# A nanobody against a SnoaL-like protein

The target is a bacterial SnoaL-like domain-containing protein. The site spans helices, strands and loops, where small residues such as alanine, glycine and proline lie among charged side chains.

Target sequence: MPINLPRPIAAYFAADRADGEAVARCFTEDAVVQDEGRTHGGRPAIAAWKADASARYAYTSEPVAMDESDGRTVVTCHLAGDFPGSPVDLRFFFRLQGDKIASLEIIP

Starting nanobody: QLQLVESGGGLVQAGGSLRLSCTASGSTNSMGWFRQGPGKEREFVAVIIVKSGKTYYVDSVKGRFTISRDNAKNTLYLQMNSLKSEDTAVYYCAAEAAEDPGTFYWGKGTRVTVSS

The two are predicted to dock like this:
Amino acid sequence: MPINLPRPIAAYFAADRADGEAVARCFTEDAVVQDEGRTHGGRPAIAAWKADASARYAYTSEPVAMDESDGRTVVTCHLAGDFPGSPVDLRFFFRLQGDKIASLEIIP
Amino acid sequence: QLQLVESGGGLVQAGGSLRLSCTASGSTNSMGWFRQGPGKEREFVAVIIVKSGKTYYVDSVKGRFTISRDNAKNTLYLQMNSLKSEDTAVYYCAAEAAEDPGTFYWGKGTRVTVSS
Repeated sequence: MPINLPRPIAAYFAADRADGEAVARCFTEDAVVQDEGRTHGGRPAIAAWKADASARYAYTSEPVAMDESDGRTVVTCHLAGDFPGSPVDLRFFFRLQGDKIASLEIIP
Repeated sequence: QLQLVESGGGLVQAGGSLRLSCTASGSTNSMGWFRQGPGKEREFVAVIIVKSGKTYYVDSVKGRFTISRDNAKNTLYLQMNSLKSEDTAVYYCAAEAAEDPGTFYWGKGTRVTVSS
């Protein structure tokens, strides 16, 4: 069965297939993304983060599990592609604010 | 349509300093600097969130570059100190227009060359 994601999170994964500006629009204006030990704050930096990943690698990202932890929605994603360490499961920790994402942390 | 005009680029010796400016034609939610070095992809340098004043930097410039904004002049600055040859690039001002959230506008860029 497909995983039933909250709307802002479903929108994030749909936008991830489009472009970095579409991804950035899923976030609040002062949102932060933490990925690979780095912090990307604000929509321009988030758009650049996604555009850089898309320019470097061809990959798919499939949500396979969802849980709630300490006010965050935790989505386990199976990533496969031409990046080092593929395939991998990563945990996406989303904090939502209204219909937008206020923070995203991506860790193994 | 938001317009961004950069200035302040030039030739500078390694270890030197340079200050870039960018004037925006309208209100912005965030403003930032990106750069593109020879043969490289455009990369994020720094951003300031207008409402909160929060700033974020790429690791390679932390402690050397300072982003700031003059609200009265609607002008973004990048103070670049302790410049290195790897800082050589065309520097682009970027902004998210307040009236069009999630849409980014770009200046034409200003060239910075750091000689050793």

Every structure and outcome here reflects a computed view of the interface rather than a laboratory measurement. Residues are numbered sequentially along each chain, not by an antibody scheme. Each swap is made in the binder, and each design is compared with the running best.

## The helical face and neighboring strands

G102K is predicted to bind much more weakly than the starting design. The binder's G102 hydrogen-bonds through its backbone to target R25, but with lysine the nanobody has no reliable placement. A long, positive side chain may be hard to fit beside that arginine.

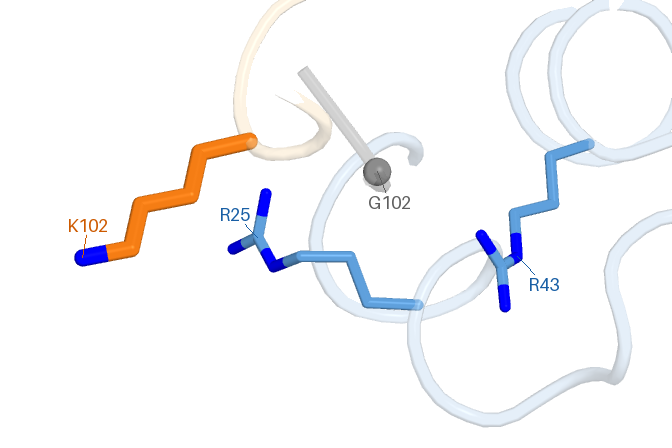
G102K beside target R25 and R43, with the old residue in gray, the new one in orange and the target's residues in blue. Dashes in these pictures mark polar contacts in a single prediction; only those that persist from model to model count as bonds in the text.

Y56S comes out far behind in the prediction. The tyrosine rests against V32, T39 and G41 on the target's strands. Serine probably cannot reach across this surface, and the binding geometry becomes uncertain.

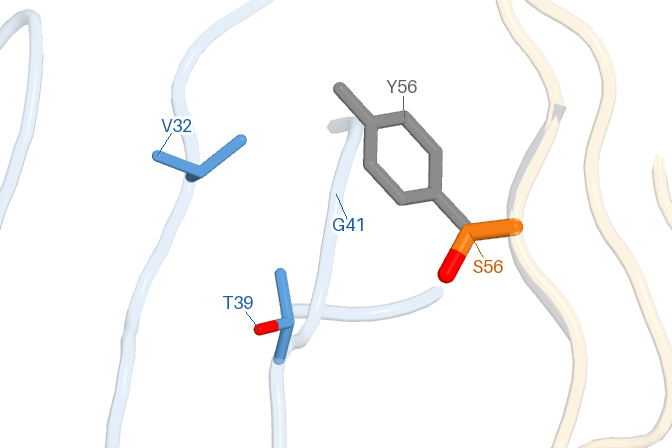
Y56S laid onto the earlier design's pose, with target V32, T39 and G41.

F104Y brings a large predicted loss. The phenylalanine nestles among the target's helical residues E21, A24, R43, P44 and A47. Tyrosine adds only a hydroxyl, yet no dependable complex emerges, suggesting little tolerance for extra size or polarity.

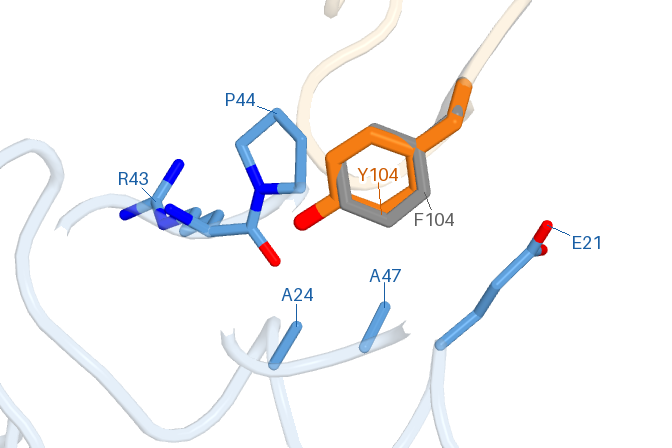
F104Y among target E21, A24, R43, P44 and A47.

With G102S, predicted binding is much weaker. Serine lies against target R25, but the backbone hydrogen bond made by glycine is gone. Even a small side chain may keep the backbone from approaching properly.

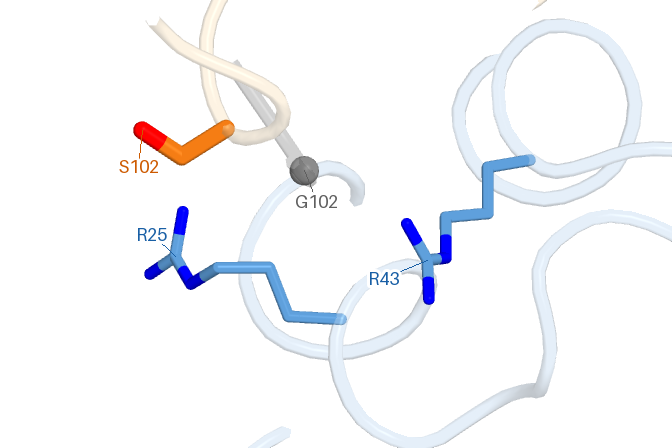
G102S beside target R25 and R43.

E96V falls far behind in the prediction. The binder's glutamate lies against target R43 and forms a salt bridge with it. Valine is shorter and uncharged, so it cannot supply that pairing, and the design finds no clear pose.

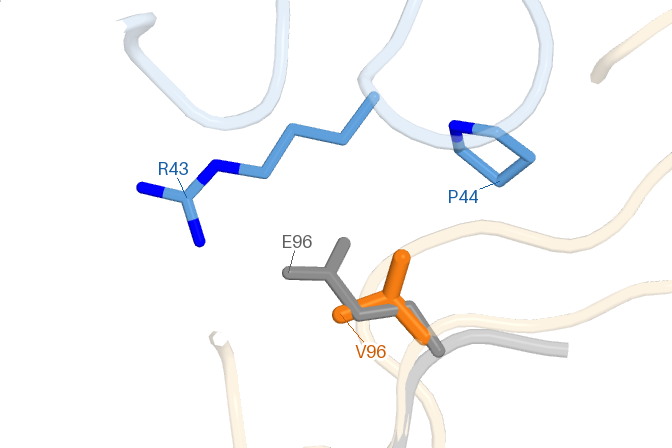
E96V near target R43 and P44.

E96N also gives a large predicted loss. Asparagine is polar, but the nanobody's position is again unresolved. Together with valine, it suggests that target R43 needs a partner with negative charge, and perhaps glutamate's reach.

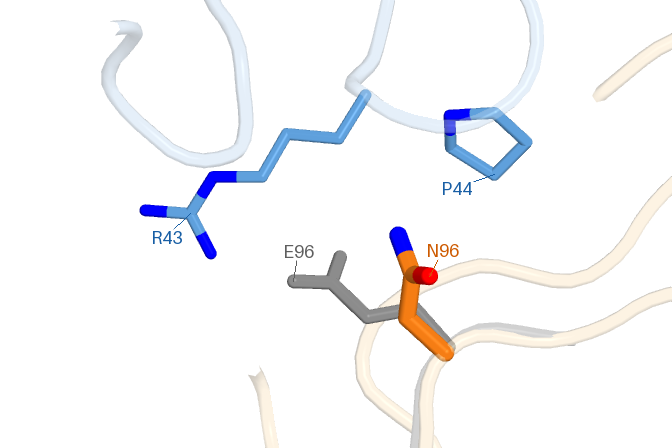
E96N overlaid on the earlier design's pose, near target R43 and P44.

## The target's loops and adjoining helices

I49G is predicted to bind far more weakly. The isoleucine only grazes target E29, D30, G41 and G42, so its contacts do not explain why the glycine design lacks a settled pose. The side chain may help support the nanobody's own binding surface.

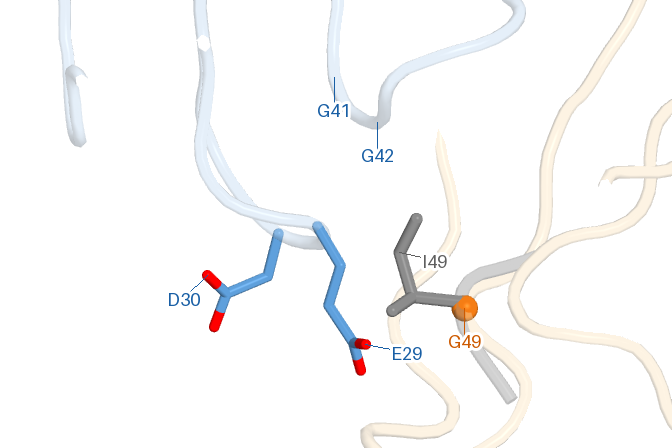
I49G laid onto the earlier design's pose, with target E29, D30, G41 and G42.

The prediction puts F104H far behind. Histidine retains a flat ring, but a smaller and more polar one, and no trustworthy arrangement results. The patch around target A24, P44 and A47 seems to need more than aromatic character alone.

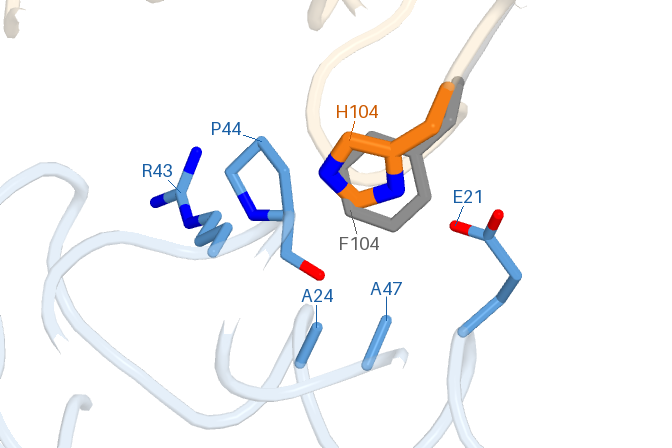
F104H among target E21, A24, R43, P44 and A47.

F104K produces a large predicted loss. Lysine could in principle pair with target E21, but the complex is too uncertain to show it. Giving up the ring and bringing a positive charge toward target R43 are both plausible costs.

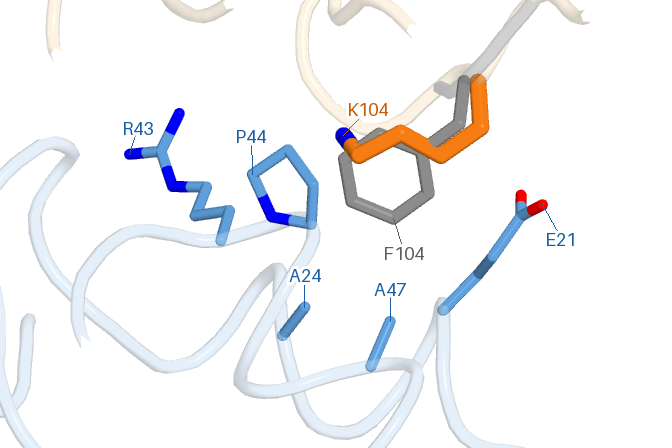
F104K overlaid on the earlier design's pose, with target E21, A24, R43, P44 and A47.

G102L is expected to bind much more weakly. The leucine design has no well-defined position against target R25. Charged, small polar and hydrophobic replacements all fare poorly here, which points to a need for glycine's compactness or backbone freedom.

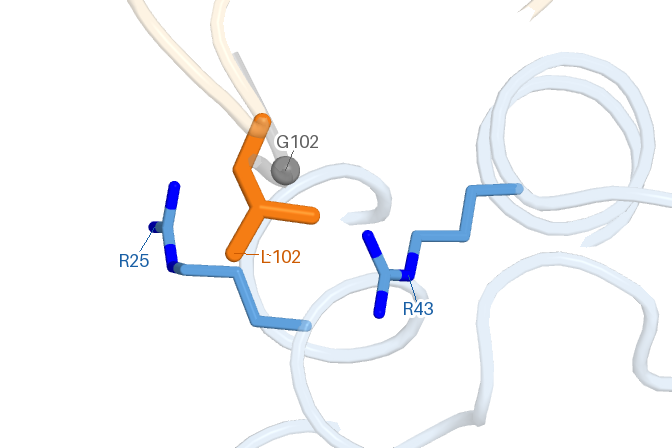
G102L beside target R25 and R43.

N29K is predicted to bind more tightly and becomes the running best. The binder's asparagine hardly reaches target E29 and R43, whereas the longer lysine lies against E29 and forms a salt bridge. That attraction apparently outweighs the nearby like charge of R43.

Other contacts shift too and may contribute. Binder F34 meets target A45, and binder E41 gains packing and a salt bridge with target R56, while binder E96 loses its packing against R43.

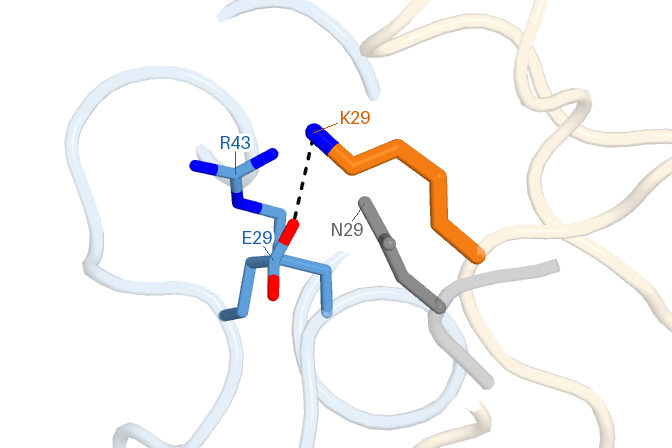
N29K near target E29 and R43.

F104Y, now combined with the retained N29K, again comes out far behind in the prediction. In the running best, F104 keeps its helical neighbors and also makes a backbone hydrogen bond to target E21. Tyrosine leaves the pose in doubt, so the new salt bridges do not seem to make its hydroxyl acceptable.

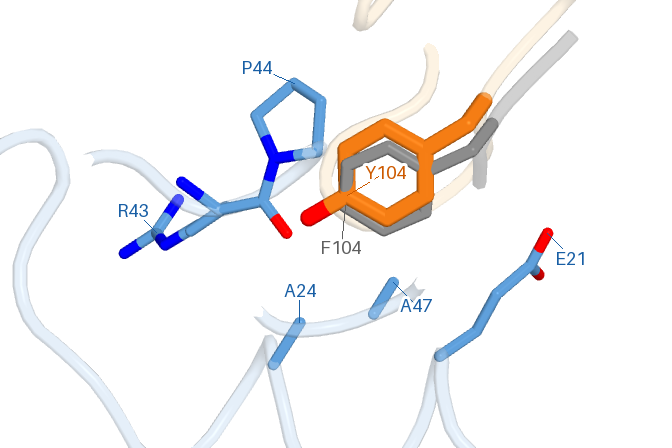
F104Y with target E21, A24, R43, P44 and A47.

## The surface around target D30 and V32

Y56E leads to a large predicted loss. In the running best, the tyrosine hydrogen-bonds to the backbone of target D30 and rests against D30, V32 and G41. Glutamate yields no convincing complex, perhaps because it is shorter and brings negative charge toward an acidic loop.

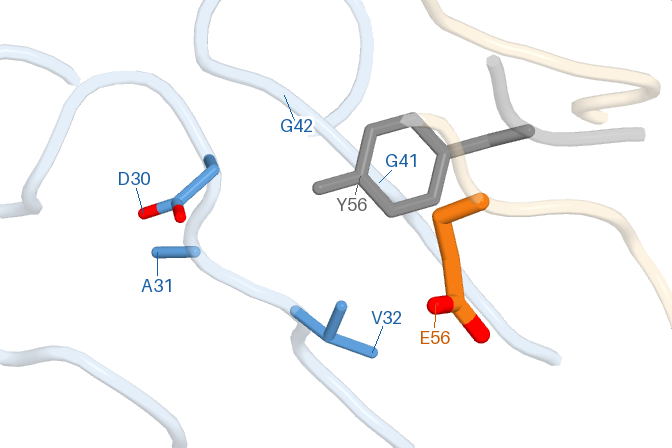
Y56E near target D30, A31, V32, G41 and G42.

Predicted binding is far weaker with F104D. A short carboxylate replaces the ring that covers target A24, P44 and A47, and the nanobody cannot be placed with confidence. Aspartate is costly to bury and may also be repelled by target E21.

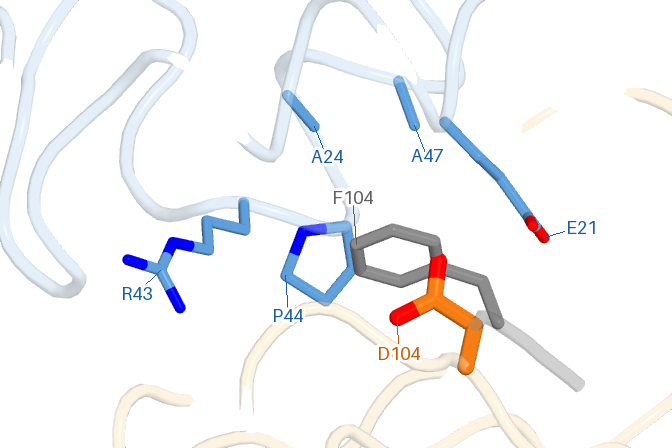
F104D among target E21, A24, R43, P44 and A47.

K54T comes out behind in the prediction, though less severely. The lysine only brushes target D30, and threonine makes no lasting contact. Removing a positive charge near the acidic loop may weaken a longer-range attraction.

The change also spreads. Binder K29 loses its packing on target E29 and its closeness to R43, and binder F34 leaves target A45. Binder V47 and E96 gain packing on target P44 and R43, respectively, so the cause is hard to localize. K54 stays.

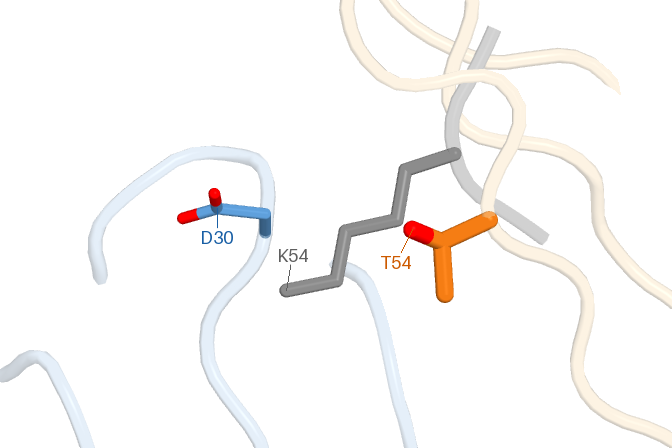
K54T beside target D30.

Y56G is predicted to bind much more weakly. Glycine has no side chain to reach the backbone of target D30 or to cover V32, and the binding mode becomes unclear. As with serine, lost reach is a likely cause.

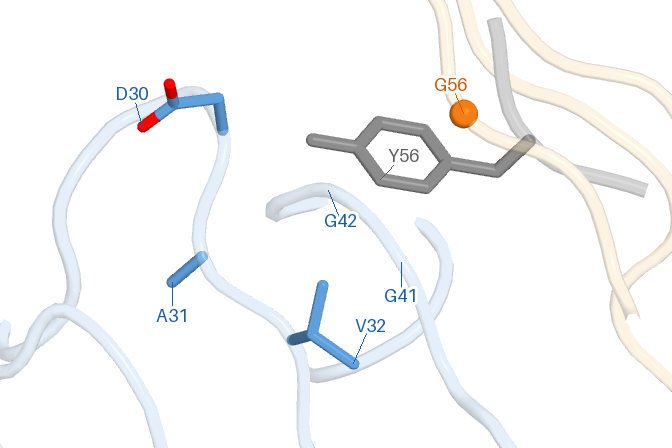
Y56G near target D30, A31, V32, G41 and G42.

Y56R gives a predicted gain and joins N29K in the running best. Arginine preserves the hydrogen bond to the backbone of target D30 and the contact with V32, while giving up packing on D30 and G41. Unlike serine, glutamate or glycine, it offers a long-reaching hydrogen-bond donor, and its charge probably suits the acidic loop.

Elsewhere, binder F44 and V47 settle against target G41. Packing is lost between binder S30 and target P44, binder F34 and target A48, and binder E41 and target R56. The gain may reflect this rearrangement as well as the arginine itself.

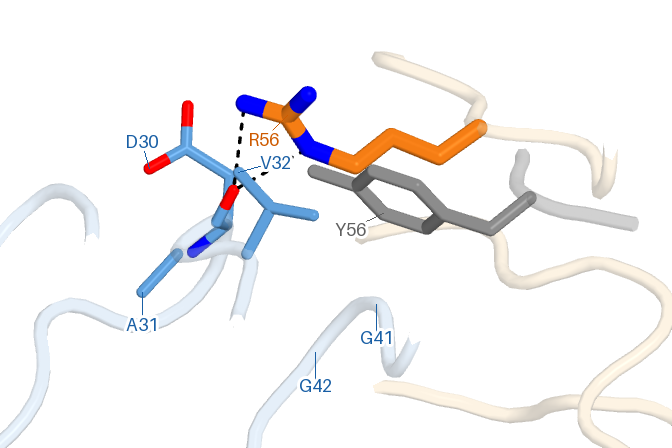
Y56R near target D30, A31, V32, G41 and G42.

V47L falls far behind in the prediction. Valine sits against target G41, whereas leucine contacts target D30 and G42 instead, and binder F44 loses touch with target H40. The longer, differently branched side chain may disturb a close fit against the strand.

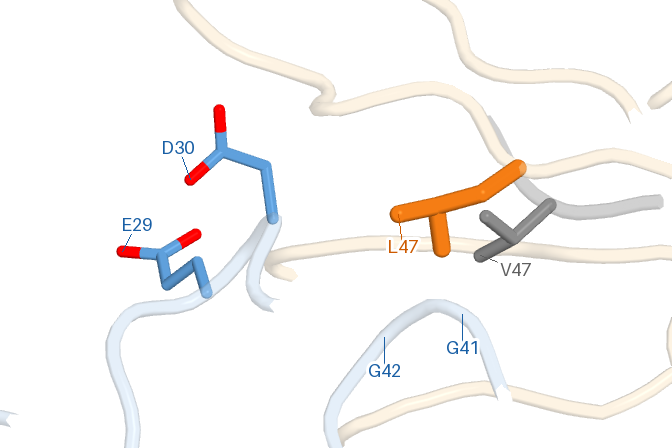
V47L near target E29, D30, G41 and G42.

## The interface as a whole

The best design overall is N29K/Y56R, which is predicted to bind much more tightly than the starting nanobody and has a confidently modelled interface.

Final nanobody: QLQLVESGGGLVQAGGSLRLSCTASGSTKSMGWFRQGPGKEREFVAVIIVKSGKTRYVDSVKGRFTISRDNAKNTLYLQMNSLKSEDTAVYYCAAEAAEDPGTFYWGKGTRVTVSS

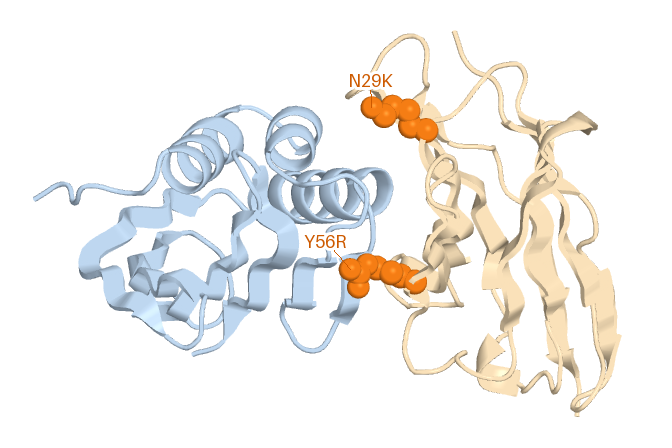
The final complex, with the target in pale blue, the binder in pale orange and the side chains changed by N29K/Y56R as orange spheres.

On the target's helices, the predictions favor phenylalanine at binder position 104 for the patch around A24, P44 and A47. Alongside it, they favor glycine at 102 for a backbone hydrogen bond to target R25, and glutamate at 96 for a salt bridge with target R43. Binder F34, F44 and W106 add packing, while binder E41 and R42 pair with target R56 and D52, respectively, although no swap tests these positions.

Along the target's acidic loop, the predictions favor long, positive side chains. Binder K29 pairs with target E29, binder K54 forms a salt bridge with target D30 in the final model, and binder R56 reaches the D30 backbone and target V32. Nearby, binder V47 and I49 are best retained.

The changes to avoid, on this computed evidence, are adding a side chain at 102, introducing polarity or charge at 104, neutralizing 96 or 54, placing a short or acidic residue at 56, removing the side chain at 49, and enlarging the one at 47.